# Replacements in an antibody Fv modelled against a Paenibacillus spore coat protein

The starting design was an antibody Fv that lay against the helices of a Paenibacillus spore coat protein. All structures and outcomes described here were computed, and none was measured in an experiment.

Target: MDCDQNGQECGVTPEETKALLEQYLEDETEMLRSYTILAERIHHDNGLKTRLYNFAEGNAKRSKQLQEELEKYE

Starting design: VH: QVQLVQSGAEVRKPGASVTVSCKTSGYTFTSHDMVWVRQAPGQGLEWMGVIYVRFDYSYFAQKFKGRVTLTRDTSTSTVFMELSSLRSDDTAIYYCARDLSYEYIPYYPQFIRFWGQGTLVTVSS VL: DIVMTQSPLSLPVTPGEAASISCRSSQSLVKRGGNSVLDWYLQKPGQSPQLLIYLASNRDTGVPHRFSGSGSGTEFTLKISRVEAEDVGVYYCMQSSVVYTFGQGTKVEIK

Backbone model:
């Protein structure tokens, strides 16, 4: 969508939205794996270990929500 | 040490569902994800999906979305794969495997090599 | 979806000969840290697959040194310097990002 053309607001098409959400889902799932793997291997800082697991849990939550949104696009 | 033991062979008719279990031992169940791979007779390996056990979060290959469900029971350290709306081309050996991320850290062992023994699912009329 | 293409699909070899299997991905497999997330598996007749090479070039524990992996990005090669009878089976490359994809497999057999 061309911004400023005919005074219309900038936006994304449904196809562009789907593609971006698919990319974000992959990004979230990749970070979930990264945080989990690092947390499992930390034995010297229990605070950081816990924080990384919390980051991974956030990734999992957002990944589930993105999957739900993507189902709307079939 | 690490073991993945799958449930026994199954026979189903088209349209039915099947569940294959994968019982784990020798490691902390919630510390690793688990993938499912199948192989039709005379054909190659096909990735079906993954469950991130700690978070009960699953991600599936597009081909299997809507027909496959992965669940886990932390009390028995077991993952379950259910495939629904079975067709004759779902006849295959189904494997569970413990997954390890692409983020290798040189001082830690790799664990991708742990596979279950496979479960034959036959779908016939 | 990342497509993995192996060649050849069938590879008859004489024992003691070298063997080379190529694998190409439809997009770069380079991830954070510079590693290519490309693994090689061997499935011997009647067995579950077994990991040979991870991250393009690292041999798994206990894998003989006659197996070597190379490549990065989109093009990868598995080499067996001197094929032995126990090396018979089907070799798969696999990309291991979020969605995993296997190549078609290369059947190695003694001629």
């Amino acid at each position: 969508m061309d911004c400023d053309q005919n005074g219309q607001e900038c936006g994304v098409t449904p196809e562009e939205t789907k593609a971006l959400l698919e990319q974000y889902l992959e990004d979230e799932t990749e970070m979930l794996r990264s945080y989990t793997i690092l947390a499992e291997r930390i034995h010297h800082d229990n605070g950081l270990k816990t924080r990384l697991y919390n980051f991974a849990e956030g990734n999992a939550k957002r990944s589930k929500q993105l999957q739900e949104e993507l189902e709307k696009y079939e | 040490q690490v073991q993945l033991v799958q449930s026994g062979a199954e026979v189903r008719k088209p349209g039915a569902s099947v569940t294959v279990s994968c019982k784990t031992s020798g490691y902390t169940f919630t510390s690793h994800d688990m993938v499912w791979v199948r192989q039709a007779p005379g054909q190659g390996l096909e990735w079906m999906g993954v469950i991130y056990v700690r978070f009960d979060y699953s991600y599936f290959a597009q081909k299997f979305k809507g027909r496959v469900t992965l669940t886990r029971d932390t009390s028995t350290s077991t993952v379950f794969m259910e495939l629904s709306s079975l067709r004759s081309d779902d006849t295959a050996i189904y494997y569970c495997a413990r997954d390890l991320s692409y983020e290798y850290i040189p001082y830690y062992p790799q664990f991708i090599r742990f596979w279950g023994q496979g479960t034959l699912v036959t779908v016939s009329s | 979806d990342i497509v993995m293409t192996q060649s050849p699909l069938s590879l008859p070899v004489t024992p003691g000969e070298a063997a080379s299997i190529s694998c190409r991905s439809s997009q770069s497999l380079v991830k954070r840290g510079g590693n290519s997330v490309l693994d090689w598996y061997l499935q011997k007749p009647g067995q579950s697959p077994q990991l040979l090479i991870y991250l393009a070039s690292n041999r798994d524990t206990g894998v003989p040194h006659r197996f070597s992996g190379s490549g990065s990005g989109t093009e990868f090669t598995l080499k067996i310097s001197r094929v032995e009878a126990e090396d018979v089976g089907v070799y798969y490359c696999m990309q291991s990002s979020v969605v995993y994809t296997f190549g078609q497999g290369t059947k190695v057999e003694i001629k």

Residues are numbered sequentially along each chain, not by an antibody scheme, and binder residues are marked heavy or light.

CDR-H2 supplied most of the interface. Heavy Tyr52, Phe55 and Tyr57 gathered around target Leu32, heavy Tyr59 rested against target Leu25, and heavy Arg54 formed a salt bridge with target Glu40. In CDR-L3, light Val98 lay against target Glu26, Thr29 and Glu30, while light Ser97 and Tyr100 hydrogen-bonded to target Arg33. This design served as the first lead.

## Heavy p.Phe55Ile + p.Asp56Leu

This mutant scored far below the starting design. Heavy Phe55 had covered target Leu32, Ala56, Glu57 and Ala60, and both original residues had made backbone hydrogen bonds with target Lys64. The mutant could not be placed reliably. Losing the ring may have mattered, but the replacements were not separated.

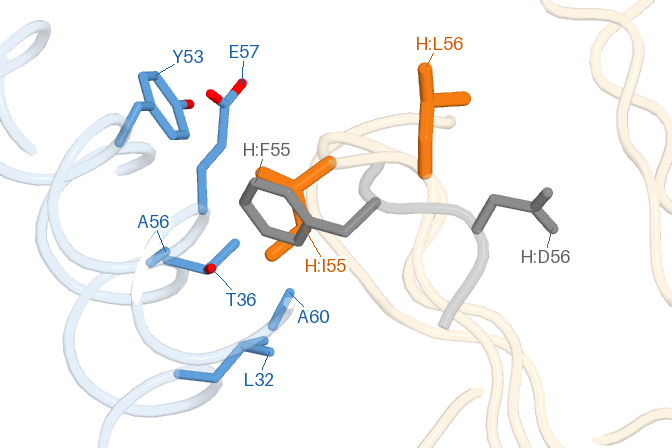
Heavy p.Phe55Ile + p.Asp56Leu, with old side chains gray, new ones orange and target residues, including Leu32, Ala56 and Ala60, blue. The close-ups each come from a single predicted structure, whose polar contacts are dashed; the text counts only contacts that most of the models share.

## Heavy p.Ser58Tyr

Heavy p.Ser58Tyr was predicted to impair binding relative to the current lead. The serine had made a backbone hydrogen bond with target Gln67, whereas the mutant had no dependable binding orientation. A bulky ring may fit this part of the loop poorly.

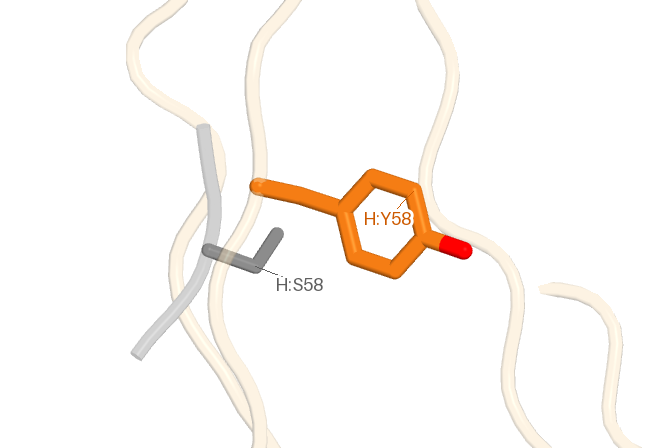
Heavy p.Ser58Tyr, with no target residue near enough to be drawn.

## Heavy p.Phe55Glu + light p.Arg32Thr

Computed binding went down with this pair, and the mutant's placement was uncertain. Light Arg32 had only grazed target Met31, while heavy Phe55 had covered a largely nonpolar patch. Burying a carboxylate there would probably be costly, although that replacement was not tested alone.

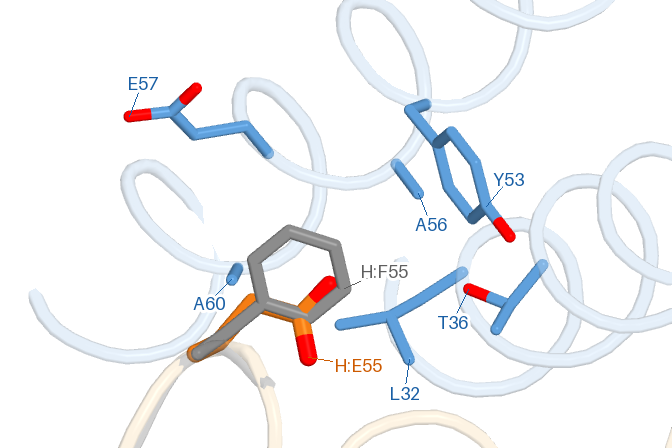
Heavy p.Phe55Glu laid onto the earlier pose, beside target Leu32, Ala56, Glu57 and Ala60.

## Heavy p.Pro106Asn + p.Tyr107Pro

This CDR-H3 mutant scored above the current lead and replaced it. Neither original residue had held a steady target contact, and the new heavy Asn106 and Pro107 only brushed target Ile37 and Ser34, respectively. Heavy Tyr102, however, now settled against target Thr36, Ile37 and Glu40. Proline restricts the backbone, so shifting it may have reshaped the loop.

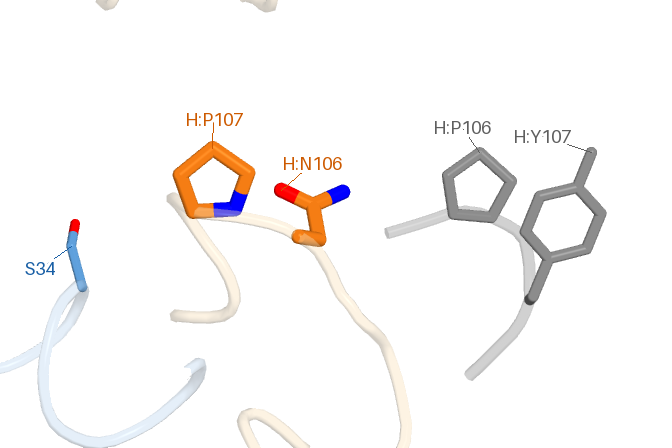
Heavy p.Pro106Asn + p.Tyr107Pro near target Ser34, with the old binder laid onto the new pose.

## Heavy p.Asp33Glu + p.Tyr57Arg + p.Tyr102Phe

Together these replacements were predicted to impair binding severely, and no trustworthy pose emerged. Heavy Asp33 had lacked steady contacts, and heavy Tyr102 had lain along target Thr36, Ile37 and Glu40. Heavy Tyr57 had hydrogen-bonded to target Thr29 and covered target Leu32, Ala60, Ser63 and Lys64. Exchanging that ring for a positive charge beside a lysine was a plausible, unproven cause.

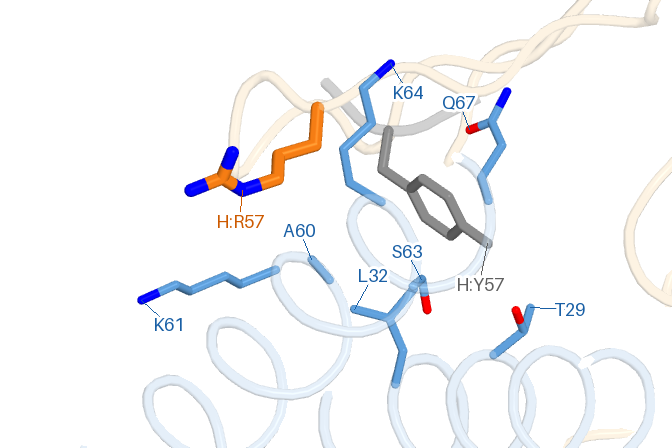
Heavy p.Tyr57Arg among target Thr29, Leu32, Ala60 and Lys64.

## Heavy p.Ser58Ala

Computed binding went up with heavy p.Ser58Ala, which was carried forward. The backbone hydrogen bond with target Gln67 persisted, so the contacts did not explain the gain. Alongside the tyrosine result, it suggested a preference for a small side chain.

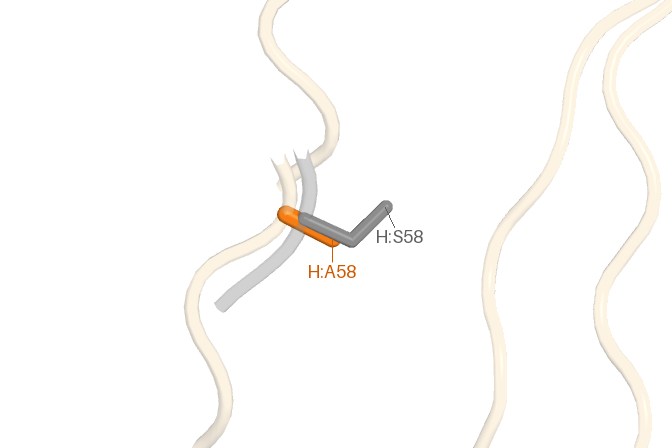
Heavy p.Ser58Ala, with no target residue within drawing range.

## Light p.Val98Asn

Light p.Val98Asn scored far below the current lead. Valine had fitted against target Glu26, Thr29 and Glu30, whereas asparagine only skimmed target Glu26, Thr29 and Arg33. A new contact between heavy Gln110 and target Arg33 did not compensate. Even polar residues expose nonpolar carbon atoms, which probably suited valine better than an amide.

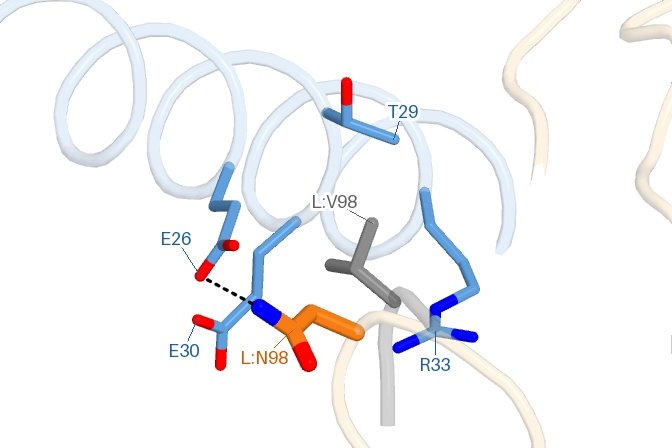
Light p.Val98Asn beside target Glu26, Thr29, Glu30 and Arg33.

## Heavy p.Asp56Tyr

With heavy p.Asp56Tyr, computed binding went down sharply. The tyrosine found no stable contact, and heavy positions 55 and 56 both lost their backbone hydrogen bonds with target Lys64, although light Tyr100 gained contact with target Arg33. Aspartate may have supported the loop's shape while complementing the lysine's charge.

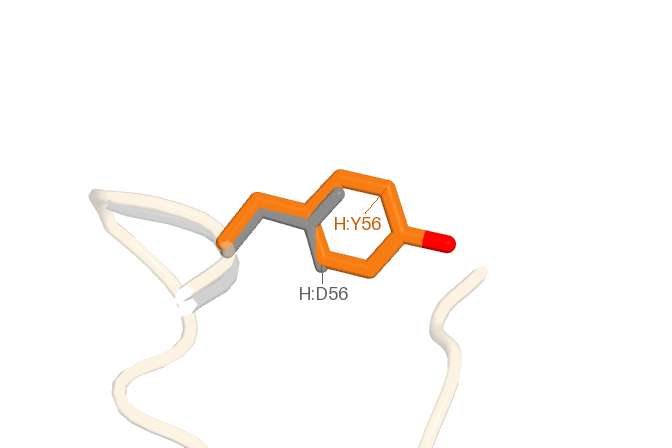
Heavy p.Asp56Tyr, with no target residue close enough to appear.

## Heavy p.Tyr102Arg + heavy p.Tyr104Trp + light p.Ser96Arg

This mutant scored far below the current lead and could not be positioned with confidence. Both heavy tyrosines had made backbone hydrogen bonds with target Arg41, as had light Ser96 with target Arg33. The added arginines may have been repelled by these target residues, but no replacement was isolated.

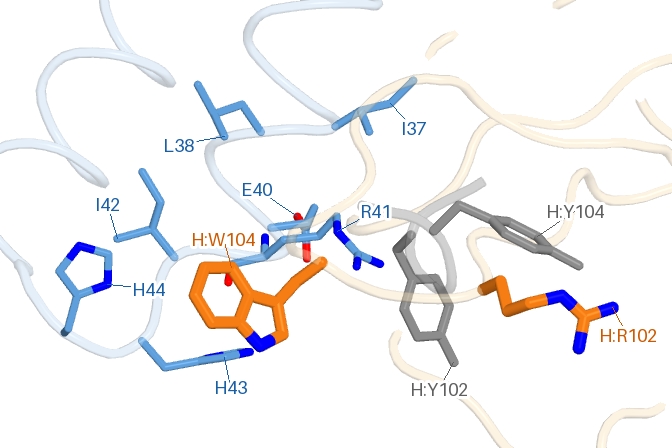
Heavy p.Tyr102Arg + p.Tyr104Trp laid onto the earlier pose, near target Ile37, Glu40 and Arg41.

## Heavy p.Phe55Tyr + light p.Val98Asn

The pair was predicted to impair binding. Heavy Tyr55 kept the ring's contacts and hydrogen-bonded to target Thr36, but lost the backbone bond with target Lys64. Light Asn98 hydrogen-bonded to target Glu26 while giving up target Thr29 and Glu30. Heavy Asp99 and Ser101 gained polar contacts with target Arg33. The setback was smaller than with light p.Val98Asn alone, suggesting that the tyrosine partly compensated.

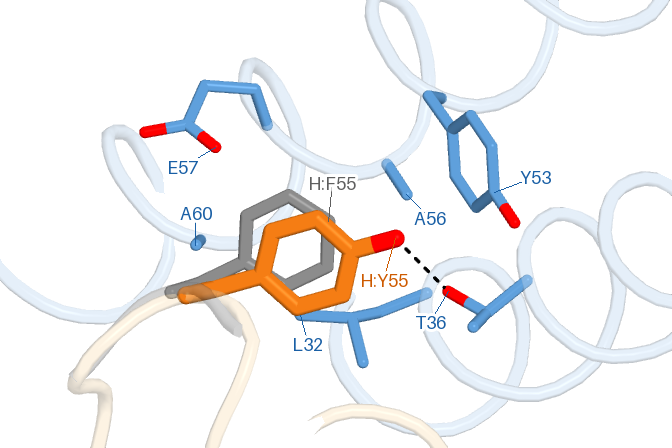
Heavy p.Phe55Tyr beside target Leu32, Thr36, Ala56 and Ala60.

## Heavy p.Tyr59Ser

Computed binding went down steeply with heavy p.Tyr59Ser. The ring's contact with target Leu25 gave way to a glancing one with target Gln67. Light Ser97 also lost its bond with target Arg33, and light Val98 its contact with target Glu30, so the ring may have helped seat CDR-L3.

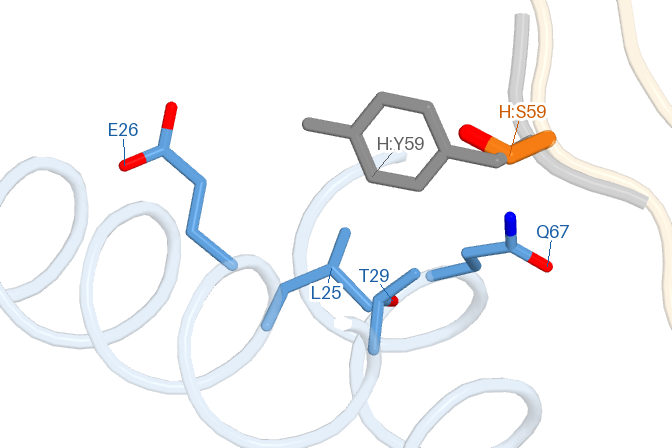
Heavy p.Tyr59Ser with target Leu25, Glu26, Thr29 and Gln67.

## Heavy p.Tyr52Phe + light p.Val98Asn

This combination scored far below the current lead. Heavy Phe52 preserved the contacts with target Thr29, Leu32 and Arg33, whereas light Asn98 retained only target Glu26. Target Arg33 lost its hydrogen bond with light Ser97 and gained one with light Tyr100. Given its effect alone, the asparagine was the likelier cause.

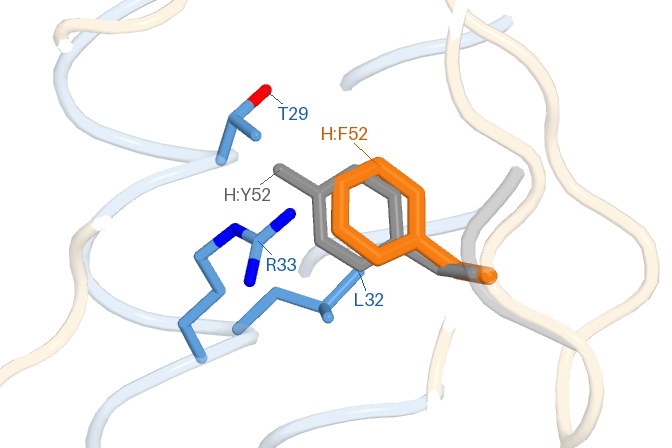
Heavy p.Tyr52Phe against target Thr29, Leu32 and Arg33.

## Heavy p.Tyr59Ile

Heavy p.Tyr59Ile was predicted to impair binding greatly. Isoleucine lost the contact with target Leu25 and scarcely reached target Thr29 and Gln67. Heavy Tyr57 lost its hydrogen bond to target Thr29 and its contact with target Leu32, and heavy Ala58 its bond with target Gln67. Since serine had also fared badly, the position seemed to need tyrosine's reach and shape more than hydrophobicity alone.

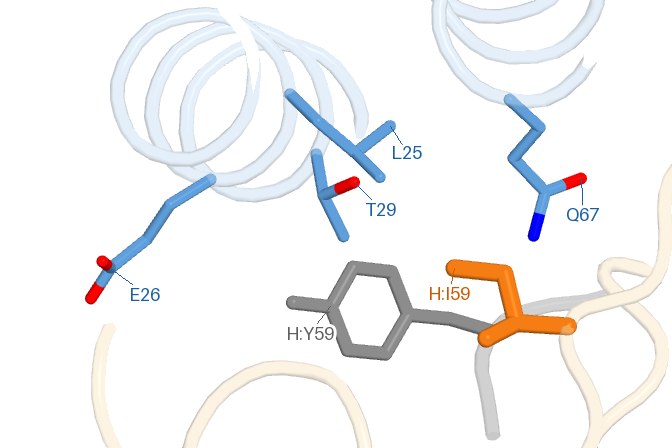
Heavy p.Tyr59Ile with target Leu25, Glu26, Thr29 and Gln67.

## Heavy p.Tyr52Phe + p.Phe55Tyr + p.Ile105Gly

These replacements were predicted to improve binding, and all were carried forward. Heavy Phe52 kept the earlier contacts, and heavy Tyr55 again traded the backbone bond with target Lys64 for a hydrogen bond to target Thr36. Heavy Gly105 largely gave up the isoleucine's contact with target Arg41. Elsewhere, heavy Pro109 met target Ile37 and light Tyr100 met target Arg33. The new hydroxyl or a more flexible CDR-H3 may have helped, but their contributions were not separated.

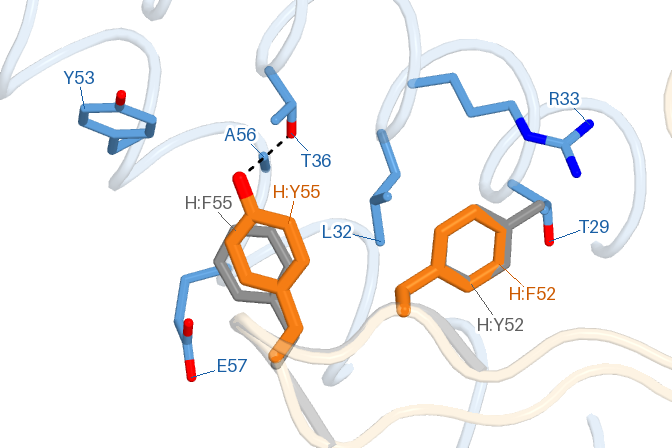
Heavy p.Tyr52Phe + p.Phe55Tyr near target Thr29, Leu32, Arg33 and Thr36.

## Heavy p.Tyr104Ile + light p.Val98Asn

This mutant scored far below the current lead. Heavy position 104 had no lasting contact before or after, and light Asn98 reduced valine's contacts to a faint one with target Glu26. Target Arg33 lost contacts with light Ser97 and Tyr100, as did target Ile37 with heavy Pro109. The result resembled that of the asparagine alone.

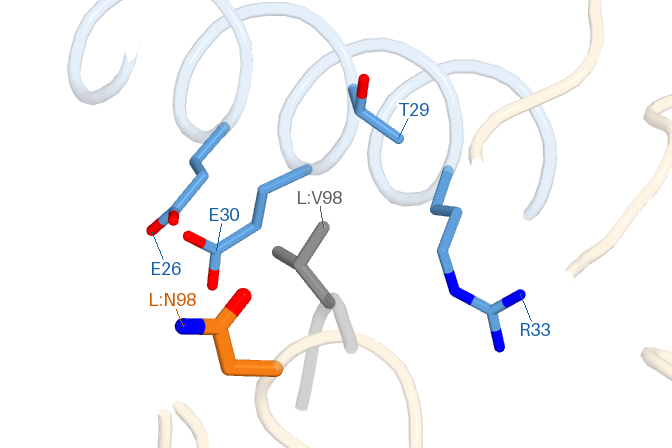
Light p.Val98Asn near target Glu26, Thr29, Glu30 and Arg33.

## Heavy p.His32Tyr + heavy p.Tyr104Ile + light p.Val98Asn

Computed binding went down markedly with this combination. Heavy position 32 still lacked a steady contact, and heavy Ile104 now reached target Arg41, but light Asn98 only grazed target Glu26. Gains, including a salt bridge from heavy Asp33 to target Arg33, came with lost contacts at heavy Tyr57, heavy Pro109 and light Ser97. They apparently could not make up for the valine.

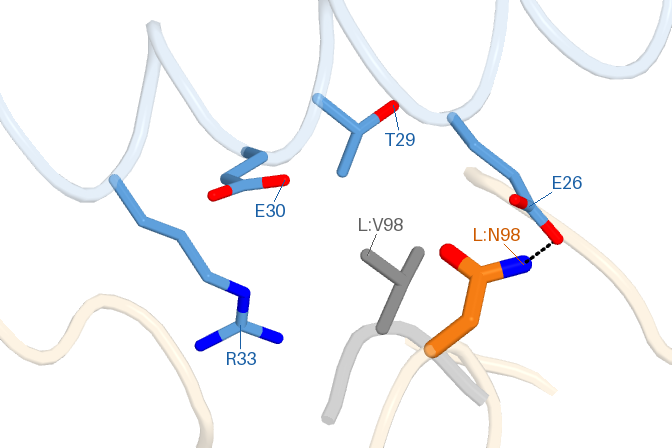
Light p.Val98Asn with target Glu26, Thr29, Glu30 and Arg33.

## The resulting design

The best design combined heavy p.Tyr52Phe + p.Phe55Tyr + p.Ser58Ala + p.Ile105Gly + p.Pro106Asn + p.Tyr107Pro with an unchanged light chain. It scored far above the start, and its interface was predicted with moderate confidence.

Final design: VH: QVQLVQSGAEVRKPGASVTVSCKTSGYTFTSHDMVWVRQAPGQGLEWMGVIFVRYDYAYFAQKFKGRVTLTRDTSTSTVFMELSSLRSDDTAIYYCARDLSYEYGNPYPQFIRFWGQGTLVTVSS VL: DIVMTQSPLSLPVTPGEAASISCRSSQSLVKRGGNSVLDWYLQKPGQSPQLLIYLASNRDTGVPHRFSGSGSGTEFTLKISRVEAEDVGVYYCMQSSVVYTFGQGTKVEIK

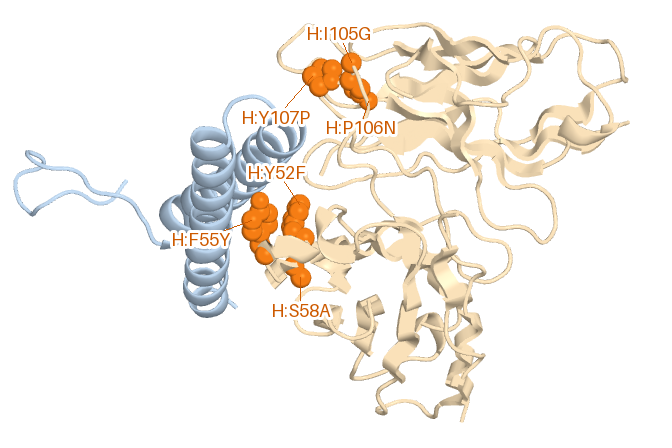
The whole final complex, with the target pale blue, the binder pale orange and side chains that differ from the start as orange spheres.

## What the predictions favored

The predictions favored aromatic rings at heavy 52, 55 and 57 around target Leu32, with heavy Tyr55 and Tyr57 hydrogen-bonding to target Thr36 and Thr29, respectively. They also favored tyrosine at heavy 59 against target Leu25, aspartate at heavy 56 near target Lys64, and a small residue at heavy 58. Heavy Arg54 paired with target Glu40 but was never varied.

Beyond CDR-H2, they favored a compact, nonpolar valine at light 98 and a CDR-H3 that brought heavy Tyr102, Pro109 and Gln110 onto the helix face running from target Arg33 to Arg41.

The clearest replacements to avoid were asparagine at light 98, serine or isoleucine at heavy 59, and tyrosine at heavy 56 or 58. Removing the ring at heavy 55 or 57, or adding arginines near target Arg33 and Arg41, was also disfavored, though these were tested only in combinations.